Side-chain replacements in a minibinder designed against a YpoC family protein

Target, a YpoC family protein from Bacillales (possibly a single domain of it): MIAVNKQLISQIAVDDWYAKWDKLSSQIHEAHATRNGQAGQFMLEGIAHFIDFLCKASEIERYDAQQSYELLPLNSGERLAFVQGNPAQYASYRQLDELYKETKKRCARLRI

Starting binder, 69 residues: MSEDEERREIRRGLRRIYRLVSASRFSERRKREFVKFVIRTVADELDHSGSIEAARRILYSLLDRVRNR

A model of the two together, with the target as the first chain:
């Protein structure tokens, strides 16, 4: 299991990271609601932003789906693989939102 | 594919995922959370799209990920 660096998941760092997702998730929700075809593009940004945070906080260069990470919630490998393979699907948006929320909560626990 | 065929394929896919998860070395909590993840994901897609075909495609995408572990 790859450990998280607890100094890199401060409340300020996590809040800054999550704020971008708040913005992206609003855009993705709107894209699905209006069927404007933009959901996949914003989802790719949200996925990249999630993985970037994982890599920075775990001090690795590259995400490895076969690896276990202290930062990530249960079944994250399967959940993230699904999202990566189906970024334009509504179900993938719902799942990525769950991953963001669970990871934020997990950061709060890990800081203690 | 007909709606009846799509429903049959969903049943088959759900049985396959259940068997693979049951045989895994995951903790009981991890097994339960994974089954919940599968059910919610398929249900969310069905509710949003209204398409049994879309729901079947999502289910089999998940099955491929489980089999490749």
């Amino acid at each position: 299991m790859i450990a998280v660096n607890k100094q890199l998941i401060s409340q300020i760092a996590v809040d800054d990271w999550y704020a971008k997702w708040d913005k992206l998730s609003s855009q993705i929700h709107e894209a699905h609601a209006t069927r404007n075809g933009q959901a996949g593009q914003f989802m790719l940004e949200g996925i990249a932003h999630f993985i970037d945070f994982l890599c920075k906080a775990s001090e690795i260069e590259r995400y490895d789906a076969q690896q276990s990470y202290e930062l990530l919630p249960l079944n994250s490998g399967e959940r993230l693989a699904f999202v990566q393979g189906n970024p334009a699907q509504y179900a993938s948006y719902r799942q990525l939102d769950e991953l963001y929320k669970e990871t934020k909560k997990r950061c709060a626990r890990l800081r203690i | 594919m007909s709606e009846d065929e799509e429903r049959r394929e969903i049943r088959r896919g759900l049985r396959r995922i259940y068997r693979l998860v049951s045989a895994s070395r995951f903790s009981e909590r991890r097994k339960r959370e994974f089954v919940k993840f599968v059910i919610r994901t398929v249900a969310d897609e069905l509710d949003h799209s209204g398409s049994i075909e879309a729901a079947r495609r999502i289910l089999y995408s998940l099955l491929d990920r489980v089999r490749n572990r």

The site on the target comprises the helical residues H32, E78, R79, A81, F82, Y90, A91, R94, Q95 and E98 and the loop residues L74, N75, N86 and Q89. All structures and all effects on binding described here are inferred by computation, not observed in experiments.

The starting binder meets this site mainly through its second and third helices. Along helix 2, R29, R30, E33 and F34 address the target's L74, N75 and E78, F37 lies against the target's R79 and Q95, and R40 pairs with the target's E98. T41, D44, E45 and H48 continue past the target's F82, Y90, A91 and R94. Helix 3 contributes I58, S61, L62 and R65, followed by R69 in the terminal loop. Replacements always refer to binder residues. Each candidate is made from and compared with the incumbent, the best design up to that point.

T41A, in helix 2, yields a binder predicted to grip the target more firmly than the starting design does. Threonine and alanine both rest against the target's F82. With alanine, the binder's F37 also reaches that ring, D44 meets the target's Y90, and E45 gains a hydrogen bond to the Y90 backbone. The smaller side chain probably lets the helix settle closer, and alanine also suits a helix better than β-branched threonine does. T41A is carried forward.

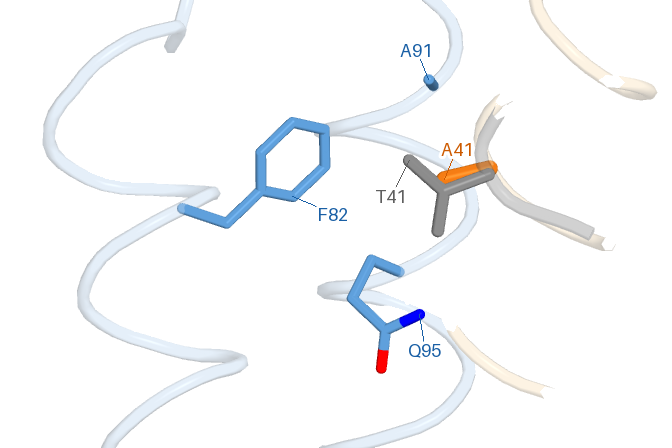
T41A beside the target's F82, A91 and Q95, with the old side chain gray, the new one orange and target residues blue, as in all close-ups. These views use one predicted model apiece and draw its polar contacts as dashes; the text goes by what most predictions agree on, which may be fewer bonds.

With R30K in helix 2, the binder is predicted to bind more loosely than the incumbent. Arginine lies against the target's L74 and N75, hydrogen-bonds to N75 and forms a salt bridge with E78. Lysine keeps only the L74 contact and the backbone hydrogen bond to N75. Positive charge alone thus seems insufficient, plausibly because the longer arginine, with its broad guanidinium group, can serve several partners at once. R30 stays.

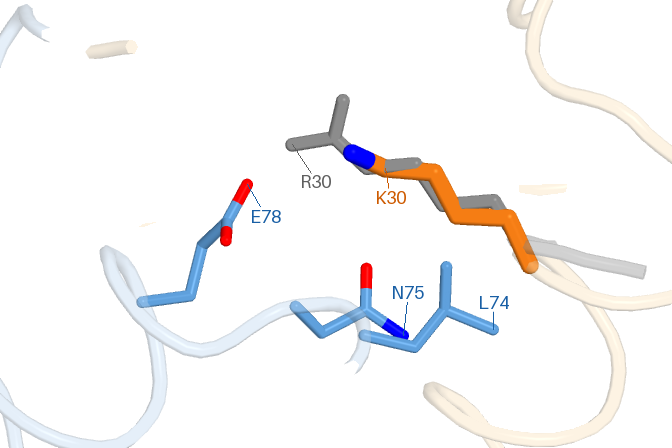
R30K with the target's L74, N75 and E78.

Against the incumbent, H48A in helix 2 is computed to be worse. Histidine touches both H32 and Y90 of the target, whereas alanine reaches only Y90. A new contact between the binder's E45 and the target's Q89 does not make up the difference. The imidazole ring appears useful for spanning the two aromatic side chains, and H48 is retained.

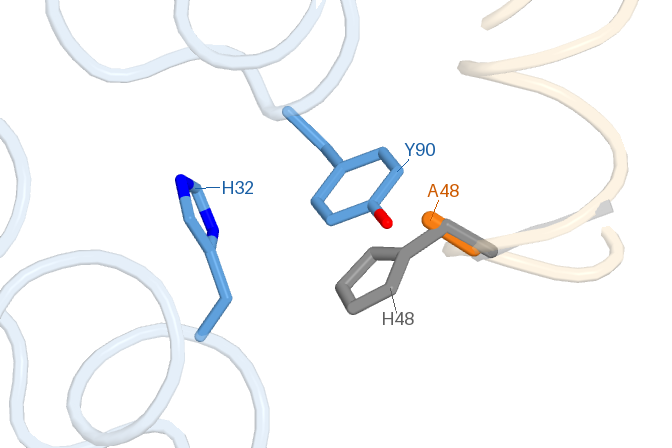
H48A with the target's H32 and Y90.

R29F, in helix 2, gives a binder expected to hold the target about as firmly as the incumbent. Either residue leans on the target's L74. The aliphatic stem of arginine presumably provides enough nonpolar surface here, leaving an aromatic ring little to add. The replacement is not kept.

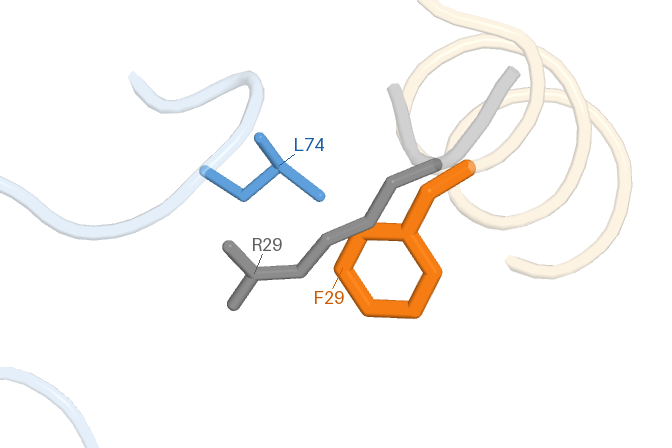
R29F next to the target's L74.

Once R65Q is introduced into helix 3, the modelled binding is much tighter. Arginine lies against the target's A81 and hydrogen-bonds to its backbone. Glutamine gives up that bond but contacts F82 as well as A81. A shorter, neutral side chain may fit this largely nonpolar patch better, and it removes a positive charge from an arginine-rich binder, although the contacts alone scarcely explain so large a gain. The candidate, carrying T41A and R65Q, becomes the incumbent.

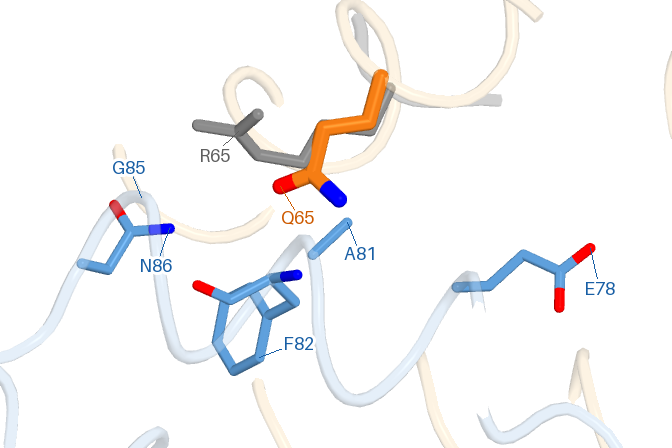
R65Q with the target's E78, A81, F82, G85 and N86.

The comparison for A43G, in helix 2, predicts equivalent binding. Neither alanine nor glycine makes a persistent contact with the target. The binder's Q65 picks up a hydrogen bond to the backbone of the target's E78, without evident benefit. Glycine generally destabilizes helices, but no cost is apparent here. A43 remains.

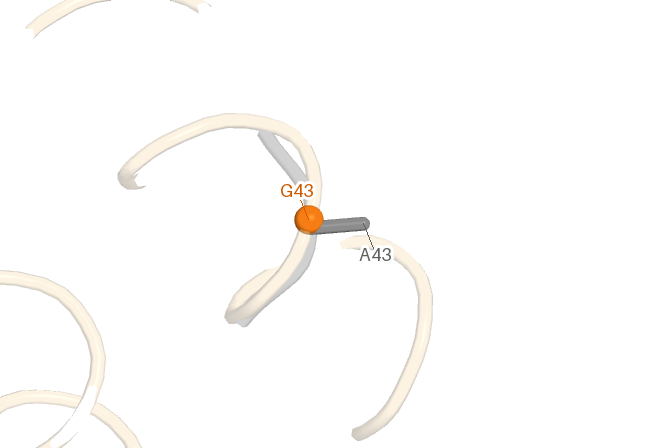
A43G, with no target residue near enough to be drawn.

D44L, in helix 2, leaves the predicted grip about as firm as the incumbent's. Aspartate lies against the target's Y90 and R94 and forms a salt bridge with R94. Leucine touches the same residues without the charge pair. Nonpolar contact with the tyrosine ring and arginine stem may offset that loss, or the salt bridge may contribute little. D44 is retained.

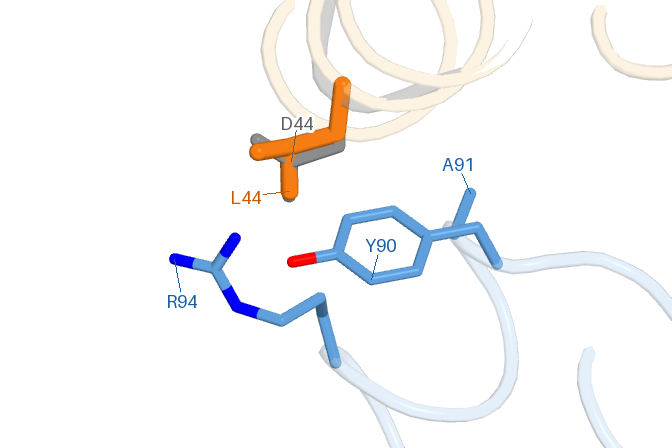
D44L with the target's Y90, A91 and R94.

With A41Y in helix 2, the binder is predicted to bind far more loosely. Alanine sits against the target's F82, but the tyrosine variant has no reliably modelled pose, so its contacts cannot be described. Together with the gain from T41A, this suggests a tight space in which a bulky ring would hold the helix away from the target. A41 stays.

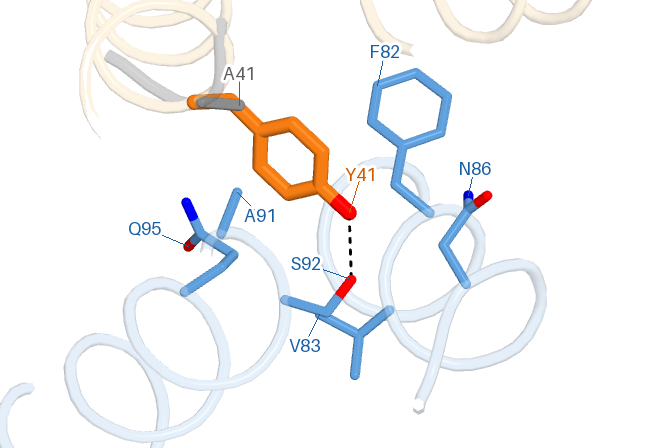
A41Y among the target's F82, V83, N86, A91, S92 and Q95.

F37H in helix 2, combined with S61T in helix 3, is computed to be far worse than the incumbent. Histidine keeps the phenylalanine's contacts with the target's R79 and Q95 and adds a hydrogen bond to Q95, but no longer reaches F82. Threonine touches F82 and lacks the serine's hydrogen bond to the target's N86. The binder's A41 also loses F82, and its R69 loses a salt bridge with the target's E78. Disturbed packing around F82 is a plausible cause, though the effect cannot be divided between the replacements. Neither is kept.

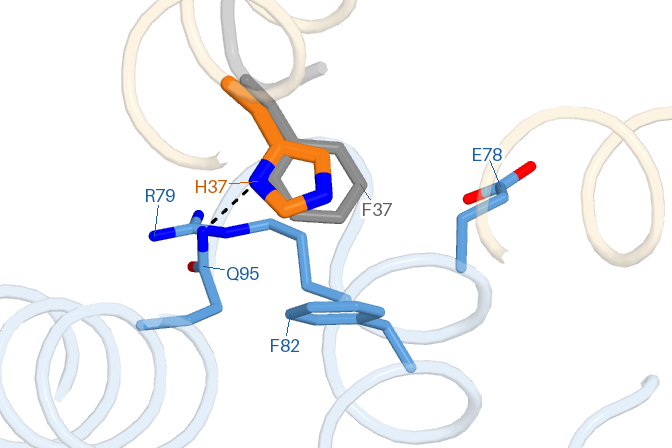
F37H with the target's E78, R79, F82 and Q95.

E33M, in helix 2, produces a binder expected to grip the target much as the incumbent does. Glutamate and methionine both rest on the target's L74. As at position 29, a more hydrophobic side chain beside this loop leucine brings no evident advantage. E33 remains.

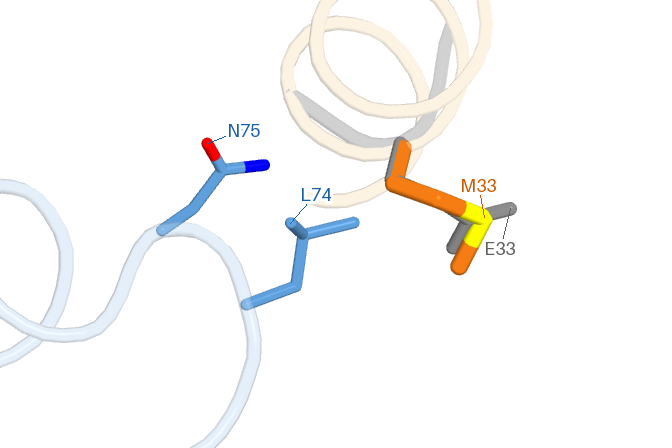
E33M near the target's L74 and N75.

When L62A is made in helix 3, the modelled binding loosens. Alanine still touches the target's F82, and the binder's I58, S61 and Q65 gain contacts with the target's A91, F82 and E78, respectively, while the salt bridge from the binder's D44 to the target's R94 disappears. These shifts probably cannot replace the nonpolar surface with which leucine covers the ring. Unlike position 41, this one seems to need some bulk, and L62 stays.

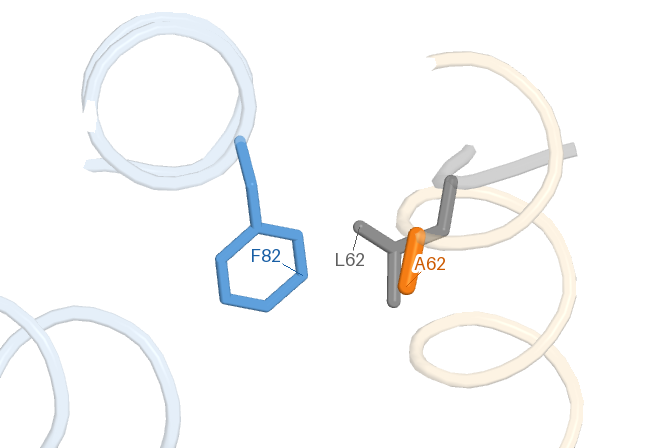
L62A beside the target's F82.

For F37Y in helix 2 together with S61T in helix 3, the prediction is far worse than for the incumbent. Tyrosine contacts the target's R79 and Q95 but not F82, and threonine again trades the N86 hydrogen bond for contact with F82. The binder's I58 gains the target's A91, but A41 loses F82 and E45 loses its bond to the target's Y90 backbone. A more polar ring may be unsuitable at position 37, yet S61T is common to both candidates and could itself account for both results. Neither replacement is carried forward.

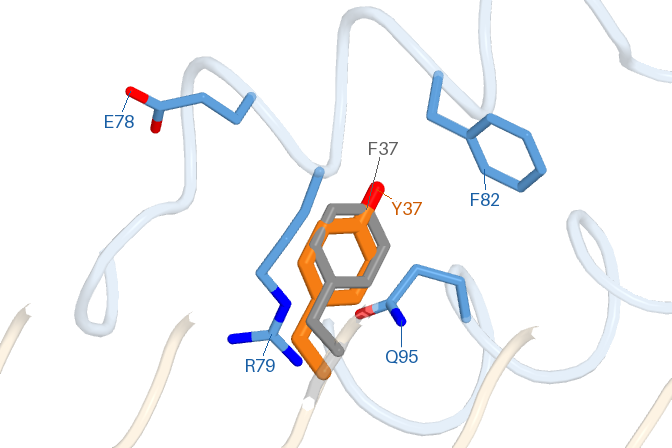
F37Y with the target's E78, R79, F82 and Q95.

V35L and E45Q, both in helix 2, yield a binder predicted to grip the target more firmly. Position 35 has no lasting target contact with either side chain. Glutamine at 45 preserves the hydrogen bonds to the backbone of the target's Y90 and A91, adds one to Q89 and lies against A91. The binder's Q65 also bonds to the target's E78 backbone. An amide, which both donates and accepts hydrogen bonds and is easier to bury than a carboxylate, plausibly suits this spot. Leucine may also stabilize the helix, however, and the two effects are not separated. Both replacements join the incumbent.

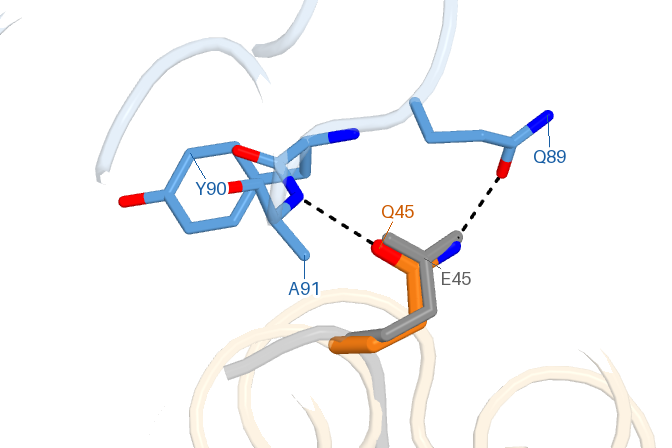
E45Q with the target's Q89, Y90 and A91.

With H48V in helix 2, binding is expected to be much looser. Like alanine, valine keeps the target's Y90 but loses the histidine's contact with the target's H32, which supports a role for the ring's reach. The contacts do not explain why the penalty is larger here, although β-branching in a helix could contribute. H48 stays.

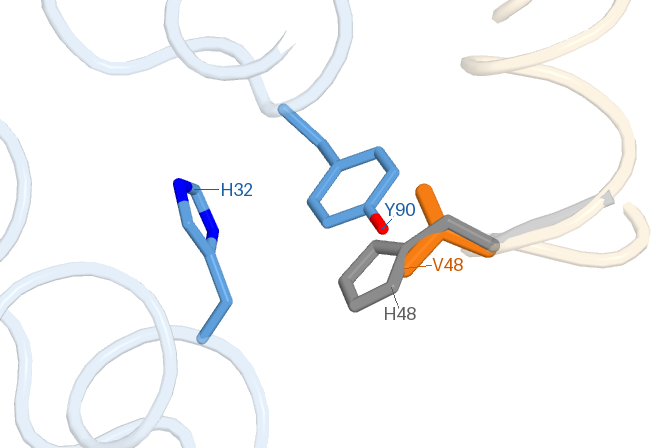
H48V with the target's H32 and Y90.

Relative to the incumbent, F34Y with Q45F, both in helix 2, is computed to be far worse. In the incumbent, F34 lies against the target's N75 and E78, and Q45 hydrogen-bonds to the target's Q89, Y90 and A91. The variant cannot be placed on the target with confidence. A phenylalanine side chain cannot make the glutamine's hydrogen bonds, and the added hydroxyl at 34 may lack room, so either could be responsible. Both are discarded.

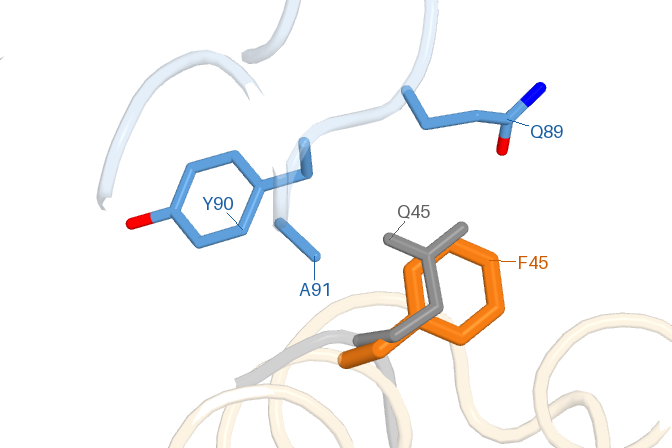
Q45F, overlaid on the incumbent's pose, with the target's Q89, Y90 and A91.

H48L in helix 2 and I58W in helix 3 give a binder predicted to hold the target far less firmly. The incumbent's H48 spans the target's H32 and Y90, and its I58 fits against the target's F82, Q89 and A91. No dependable pose emerges for the variant. Losing histidine is unfavorable in the other candidates, and tryptophan may crowd the space isoleucine fills, but their separate contributions are unknown. Neither is kept.

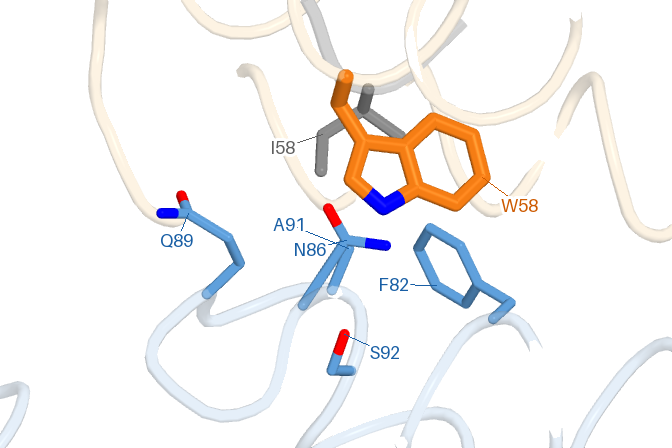
I58W, overlaid on the incumbent's pose, with the target's F82, N86, Q89, A91 and S92.

The best design overall carries V35L, T41A, E45Q and R65Q. It is predicted to bind far better than the starting binder, with a confidently modelled interface.

Final binder: MSEDEERREIRRGLRRIYRLVSASRFSERRKREFLKFVIRAVADQLDHSGSIEAARRILYSLLDQVRNR

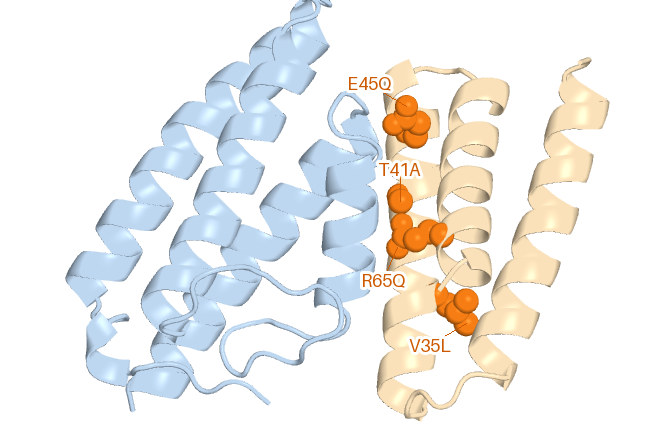
The whole final complex, with the target pale blue, the binder pale orange and side chains that differ from the start as orange spheres.

For this target, the predictions favor a close, largely nonpolar fit around its F82. On the binder, that means a small alanine at 41, a leucine's bulk at 62 and glutamine in preference to arginine at 65. F37 and I58 complete this cluster and S61 bonds to the target's N86, although these positions are tested only in paired replacements. Beyond the cluster, the predictions favor arginine at 30 for the target's N75 and E78, and histidine at 48 for its H32 and Y90. Glutamine at 45, supported only in combination with L35, supplies hydrogen bonds to the target's Q89, Y90 and A91.

Binder positions 29, 33, 43 and 44 tolerate the replacements tried, with no predicted gain. The predictions argue against a large ring at 41, alanine at 62, lysine at 30 and small aliphatic residues at 48. They also disfavor S61T with a polar ring at 37, F34Y with Q45F, and H48L with I58W. Overall, they reward side chains matched to the available space and hydrogen-bond partners more than added bulk or hydrophobicity.